User: My target is a dehydrogenase sequence from Pseudomonadota: MNDQQWFEYHLDQLLESLNKLEALPEFAPEHISETDELFLENFQHLIESMSTHSGDWYAEGQDVINQLVRLYPQHTHLASRDLFWFFGGDCLHFLDDEEIEFYQNMEELRFQAEQQGLHFDYEALKDRFGKTTH

My starting binder is a nanobody: EVQLVESGGGVVQPGGSLRLSCAASGFLFRVYRMSWVRQAPGKGPEWVSSIGGGGSNTLYADSVKGRFTISRDNSKNTLYLQMNSLRPEDTALYYCAKEARGRRGKFDYSSQGTLVTVSS

This is the structural model for those sequences.
Amino acid sequence: MNDQQWFEYHLDQLLESLNKLEALPEFAPEHISETDELFLENFQHLIESMSTHSGDWYAEGQDVINQLVRLYPQHTHLASRDLFWFFGGDCLHFLDDEEIEFYQNMEELRFQAEQQGLHFDYEALKDRFGKTTH
Amino acid sequence: EVQLVESGGGVVQPGGSLRLSCAASGFLFRVYRMSWVRQAPGKGPEWVSSIGGGGSNTLYADSVKGRFTISRDNSKNTLYLQMNSLRPEDTALYYCAKEARGRRGKFDYSSQGTLVTVSS
Repeated sequence: MNDQQWFEYHLDQLLESLNKLEALPEFAPEHISETDELFLENFQHLIESMSTHSGDWYAEGQDVINQLVRLYPQHTHLASRDLFWFFGGDCLHFLDDEEIEFYQNMEELRFQAEQQGLHFDYEALKDRFGKTTH
Repeated sequence: EVQLVESGGGVVQPGGSLRLSCAASGFLFRVYRMSWVRQAPGKGPEWVSSIGGGGSNTLYADSVKGRFTISRDNSKNTLYLQMNSLRPEDTALYYCAKEARGRRGKFDYSSQGTLVTVSS
């Protein structure tokens, strides 16, 4: 998986998170608060920034993930652990040492595979090794 | 510039079927919930159905449940409405609408509409 495919994988993960967010009762049109609307707007803006490669979308992503954890601690699972690693920065504080080691190893394997023109099947590797990290 | 262009309207007999299409451009289609809205002659707008950006979270008005199916193809930036078992009361101008950023249940753009006539 090259850097462009890696980017698109995480963009797809973020789109799935948005779909789950929209399904929450507190985000229904009849219940949504001003705070929830601002978060939704920030989430949608992040996806647009990434898709157009505009602005500092890494920093924007870190802010959105931190907002998710701070404002919606009951829903932090809506963002995959892959996204916490991908955006990095302060998001790494939510990963334990075993998770960090796993992601460091995956990045090294991806880099070596790309250098050698080999296939990198992240989902297969994540299934094989990720299940032991719980 | 956001553009929504619909097609597929026409005249059908009761019990017939039509498929409406809505081609979208000028915005990141896959991010936004899309809706079908209809307006019968002399009446106000009636929300028909909506679908989330990823193609899930479908909702239907009670009057069309089990007869209409909303779908989208994000690779083609196109929204669809399959209308089966059509009734005379389904006669209306049908248009698609884009949900506004950060606003649930609010639309910022809509198409001009395509006429569906169901006559016995």

Where do they meet?

Model: At a largely helical, acidic site, with both chains numbered sequentially rather than by an antibody scheme. Binder residues 28 to 32 face target L15, Q44, I47, E48 and S51, while binder G54 and N57 reach target N19. The binder's CDR3 loop sets R101, R103 and R104 among the target's glutamates. All structures and binding changes here are computed predictions, not measurements.

User: I need a binder at least as good as the incumbent, the best design so far. Does R104K clear that bar?

Model: No, it is predicted to fall far short. Binder R104 hydrogen-bonds to the backbone of target E22 and F27 and lies against E22, P29, I32 and L40. The mutant has no reliable placement. Lysine keeps the charge, so arginine's broad guanidinium group probably matters.

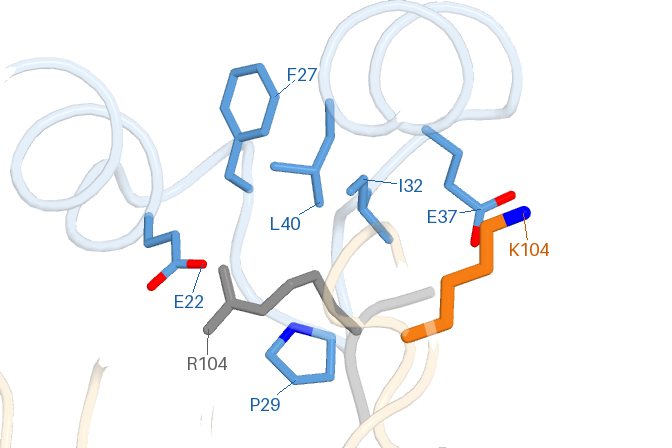
R104K overlaid on the incumbent's pose, with the old side chain gray, the new one orange and target residues, including E22 and F27, blue. The close-ups each come from a single predicted structure, whose polar contacts are dashed; the description keeps to bonds found in a majority of the models.

User: Does R101A make this a weaker binder?

Model: Yes, much weaker in the prediction. Alanine cannot reproduce the arginine's salt bridge to target E48 or its packing along E41 and Q44, and no dependable pose emerges.

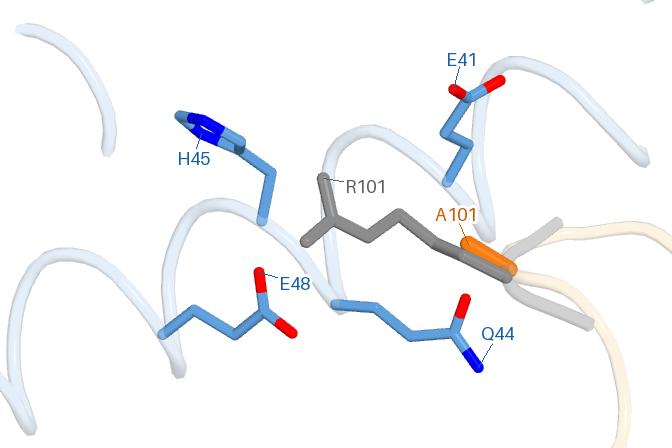
R101A beside target E41, Q44 and E48.

User: Would S56D/R101N/R103F/R104L bind better or worse than the incumbent?

Model: Far worse, as modelled, with no settled pose. It removes three interface arginines, including those bridging to target E37 and E48, and adds an acid. That plausibly suits an acidic site poorly, though no single mutation can be blamed.

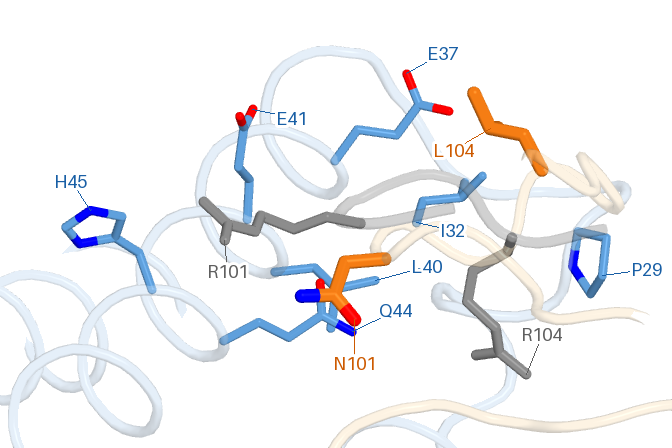
R104L and R101N overlaid on the incumbent's pose near target P29, L40 and Q44.

User: Explain briefly how G102R changes binding.

Model: It sharply erodes predicted binding. The backbone of binder G102 hydrogen-bonds to target Q44, and the mutant cannot be placed with confidence. A side chain may crowd this spot or bend the loop.

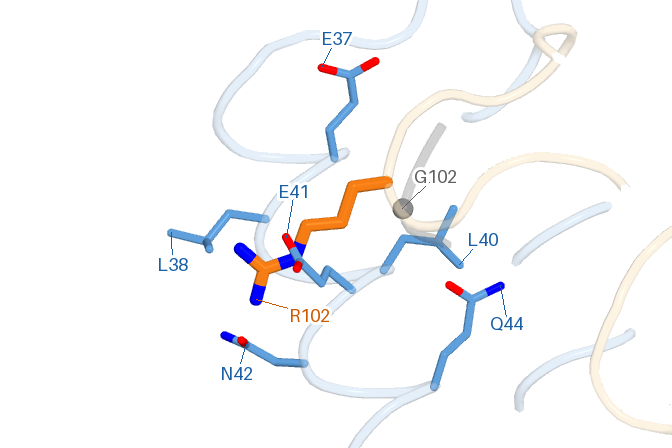
G102R overlaid on the incumbent's pose near target E37, E41 and Q44.

User: Does Y32F/G53D/S56T/G105D at least match the incumbent?

Model: No, it is predicted to be far worse, and its pose is uncertain. Y32F removes the hydroxyl available for bonding to target E48, while the aspartates replace glycines near target E22 and P29. Charge repulsion could contribute, but the effects are not separated.

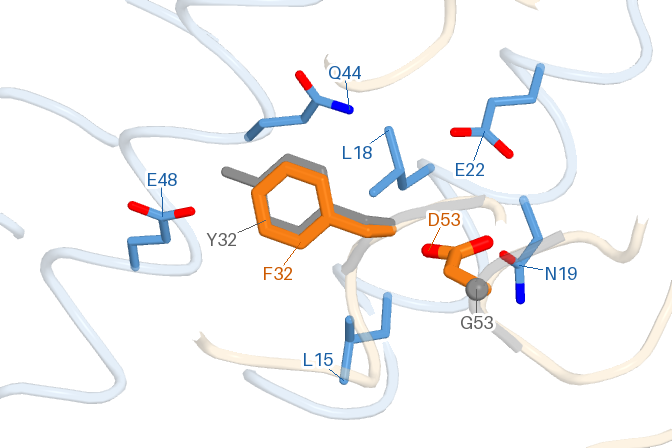
Y32F and G53D overlaid on the incumbent's pose near target N19, E22 and E48.

User: Does G53S/G102S weaken binding?

Model: Yes, the computed loss is large, with no convincing pose. Binder G53 only grazes target N19 and E22, while binder G102 bonds to target Q44. Either position may need glycine's small size or flexibility.

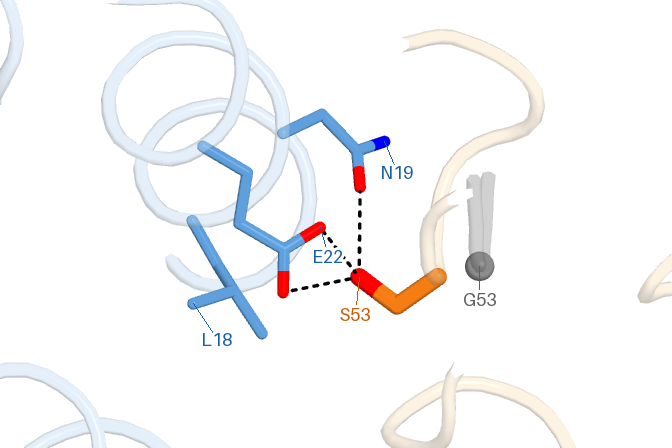
G53S beside target L18, N19 and E22.

User: Would R101A/R103K bind better or worse?

Model: Better, by prediction, making it the new incumbent. Binder A101 gives up the bridge to target E48, K103 keeps the one to target E37, and binder Y32 gains packing against target Q44. Since R101A alone does badly, R103K makes the difference in this background, although the contacts do not show why.

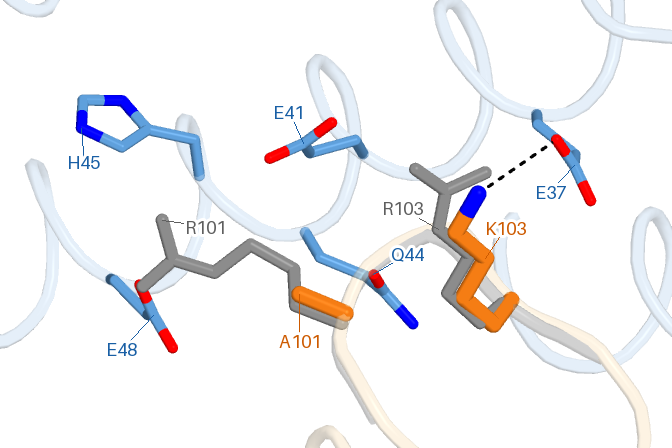
R101A and R103K beside target E37, Q44 and E48.

User: What does R33Y/R104S do to binding?

Model: It greatly reduces predicted binding and leaves the pose unresolved. Binder R33 only brushes target E22, so losing R104's backbone bonds and packing is the likelier cause, though it is not isolated.

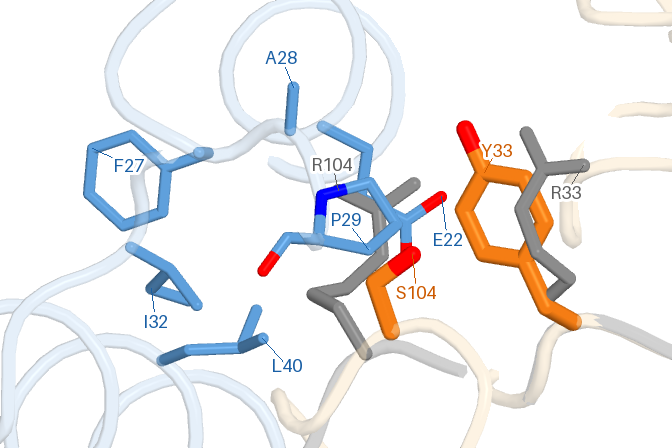
R104S and R33Y overlaid on the incumbent's pose near target E22, F27 and P29.

User: Is R30I at least as good as the incumbent?

Model: Yes, it is predicted to surpass it and is carried forward. Both side chains rest against target L15. Isoleucine probably suits that hydrophobic neighbor better than a long, charged arginine.

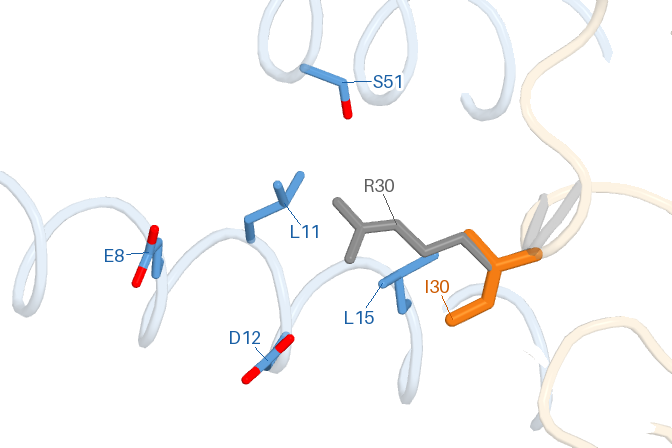
R30I beside target L11, D12 and L15.

User: Does L28V/S56G/N57G/K106R make the binder weaker?

Model: No, it is modelled as stronger and becomes the incumbent. Binder V28 still touches target E48 but leaves I47 and S51. Binder R33 gains a salt bridge to target E22, and binder V31 gains packing on target E48. Meanwhile, hydrogen bonds to target N19 and E48 disappear, as does binder Y32's packing on target Q44. Binder positions 56 and 106 remain peripheral. The gain belongs to the whole set.

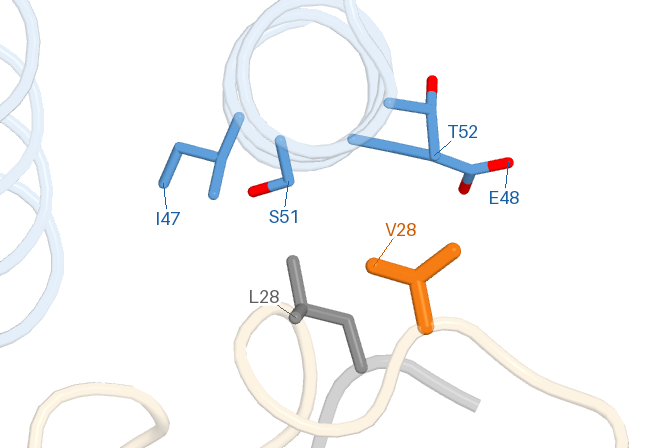
L28V beside target I47, E48 and S51.

User: Would V28I/G56S/G102A/G105L bind better or worse?

Model: Much worse, according to the prediction, with no trustworthy pose. Three glycines acquire side chains, including the one bonded to target Q44. This fits a need for glycine at binder position 102 without proving it.

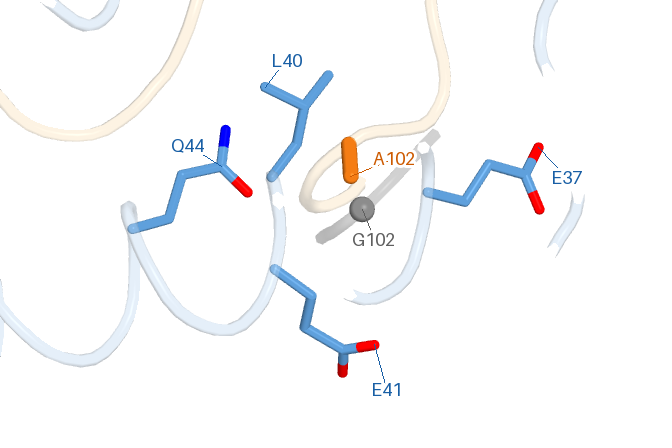
G102A beside target L40, E41 and Q44.

User: How does V28T/I30Y/G57H/R104M change binding?

Model: Expected binding drops steeply. Binder T28 and Y32 gain hydrogen bonds to target E48, Y30 gains one to target S51, and H57 meets target A23. M104 still packs against target E22, P29 and L40 but loses the backbone bonds to E22 and F27. The additions apparently cannot compensate.

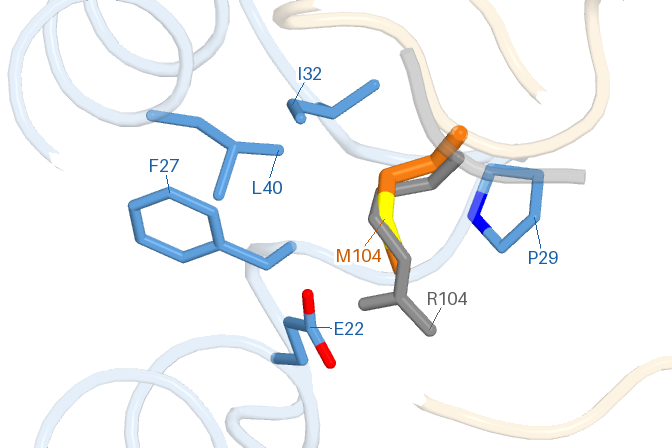
R104M beside target E22, F27, P29 and L40.

User: Does G102R clear the bar on the present incumbent?

Model: No, its predicted binding falls far below it. The arginine forms a salt bridge with target E41, but the backbone bond to target Q44 goes, along with binder K103's packing on target E37. Loop fit seems to matter more than another charge pair.

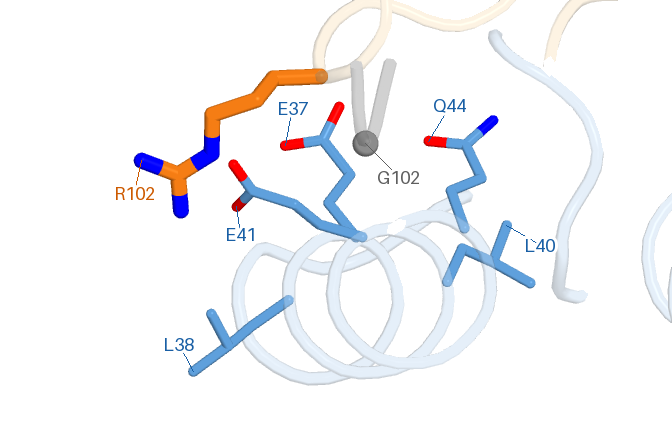
G102R beside target E37, E41 and Q44.

User: Is V28T/G57Q a weaker binder?

Model: Yes, far weaker as computed. T28 only skims target E48, where valine packs, and Q57 makes little contact with target N19 and A23. These small shifts do not readily explain so large a loss.

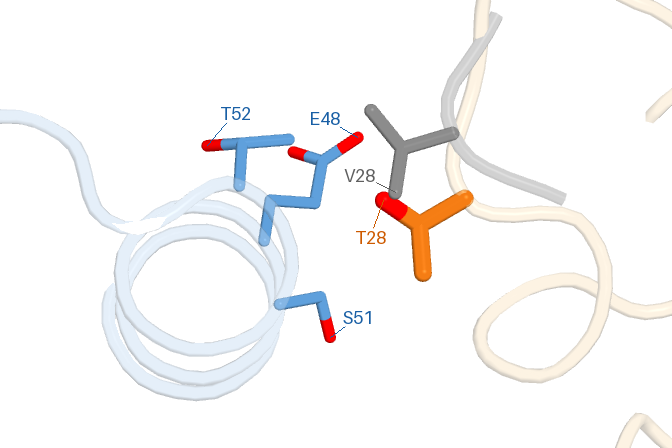
V28T beside target E48, S51 and T52.

User: Would G57N/A101R bind better or worse?

Model: Neither: predicted binding is about the same, so the incumbent stays. R101 recovers its bridge to target E48 and packing on E41 and Q44, binder I30 reaches target I47, and N57 stays marginal. The extra contacts bring no clear benefit in this pairing.

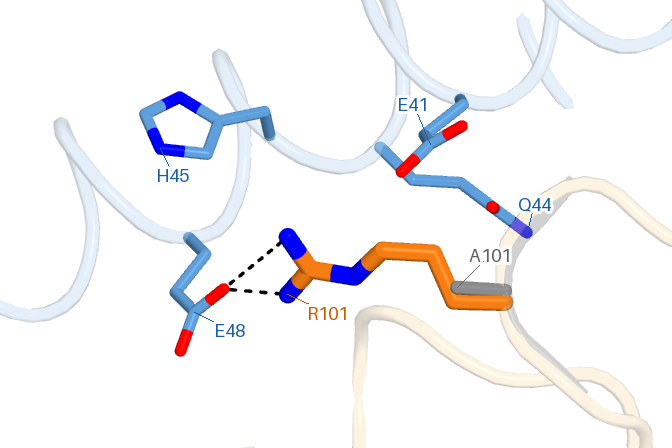
A101R beside target E41, Q44 and E48.

User: Explain how V28L/I30L/G56A/R104K changes binding.

Model: It erodes modelled binding severely. The leucines keep their positions' contacts, and K104 even retains the backbone bonds to target E22 and F27. Hydrogen bonds to target Q44 and N19 appear, while binder V31 and K103 lose packing on target I47 and E37, respectively. The contacts give no clear cause, but R104K is a suspect because it also does badly alone.

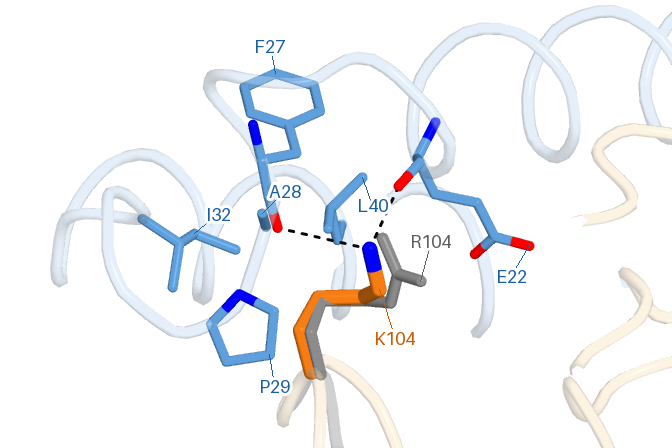
R104K beside target E22, F27, I32 and L40.

User: Which design is best overall?

Model: The one carrying L28V/R30I/S56G/N57G/R101A/R103K/K106R: EVQLVESGGGVVQPGGSLRLSCAASGFVFIVYRMSWVRQAPGKGPEWVSSIGGGGGGTLYADSVKGRFTISRDNSKNTLYLQMNSLRPEDTALYYCAKEAAGKRGRFDYSSQGTLVTVSS

It is predicted to bind far better than the start, with a confidently modelled interface.

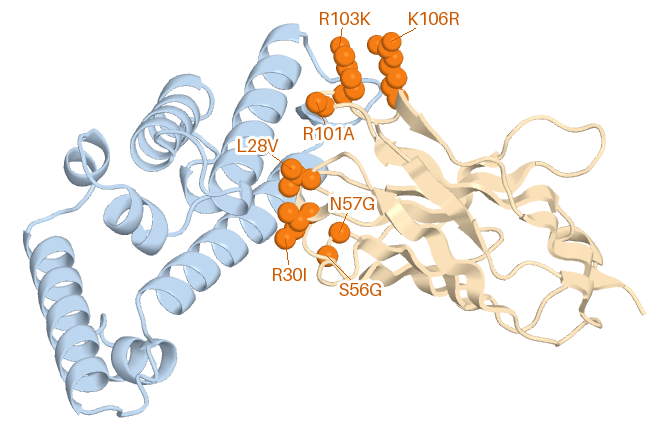
The final complex, with the target pale blue, the binder pale orange and side chains that differ from the start as orange spheres.

User: What does this target want from a binder?

Model: The predictions most clearly favor arginine at binder position 104, bonding to the backbone of target E22 and F27, and glycine at 102, bonding to target Q44. Binder K103 and R33 supply positive partners for target E37 and E22. Compact hydrophobic side chains complete the interface: I30 against target L15, V28 against target E48, and V31 across target Q44, I47 and E48. Binder position 101 tolerates alanine when 103 is lysine.

The predictions argue against replacing R104 or G102 and, less directly, against adding acids near this acidic surface. They also caution against trusting a new salt bridge or hydrogen bond when it costs those CDR3 contacts.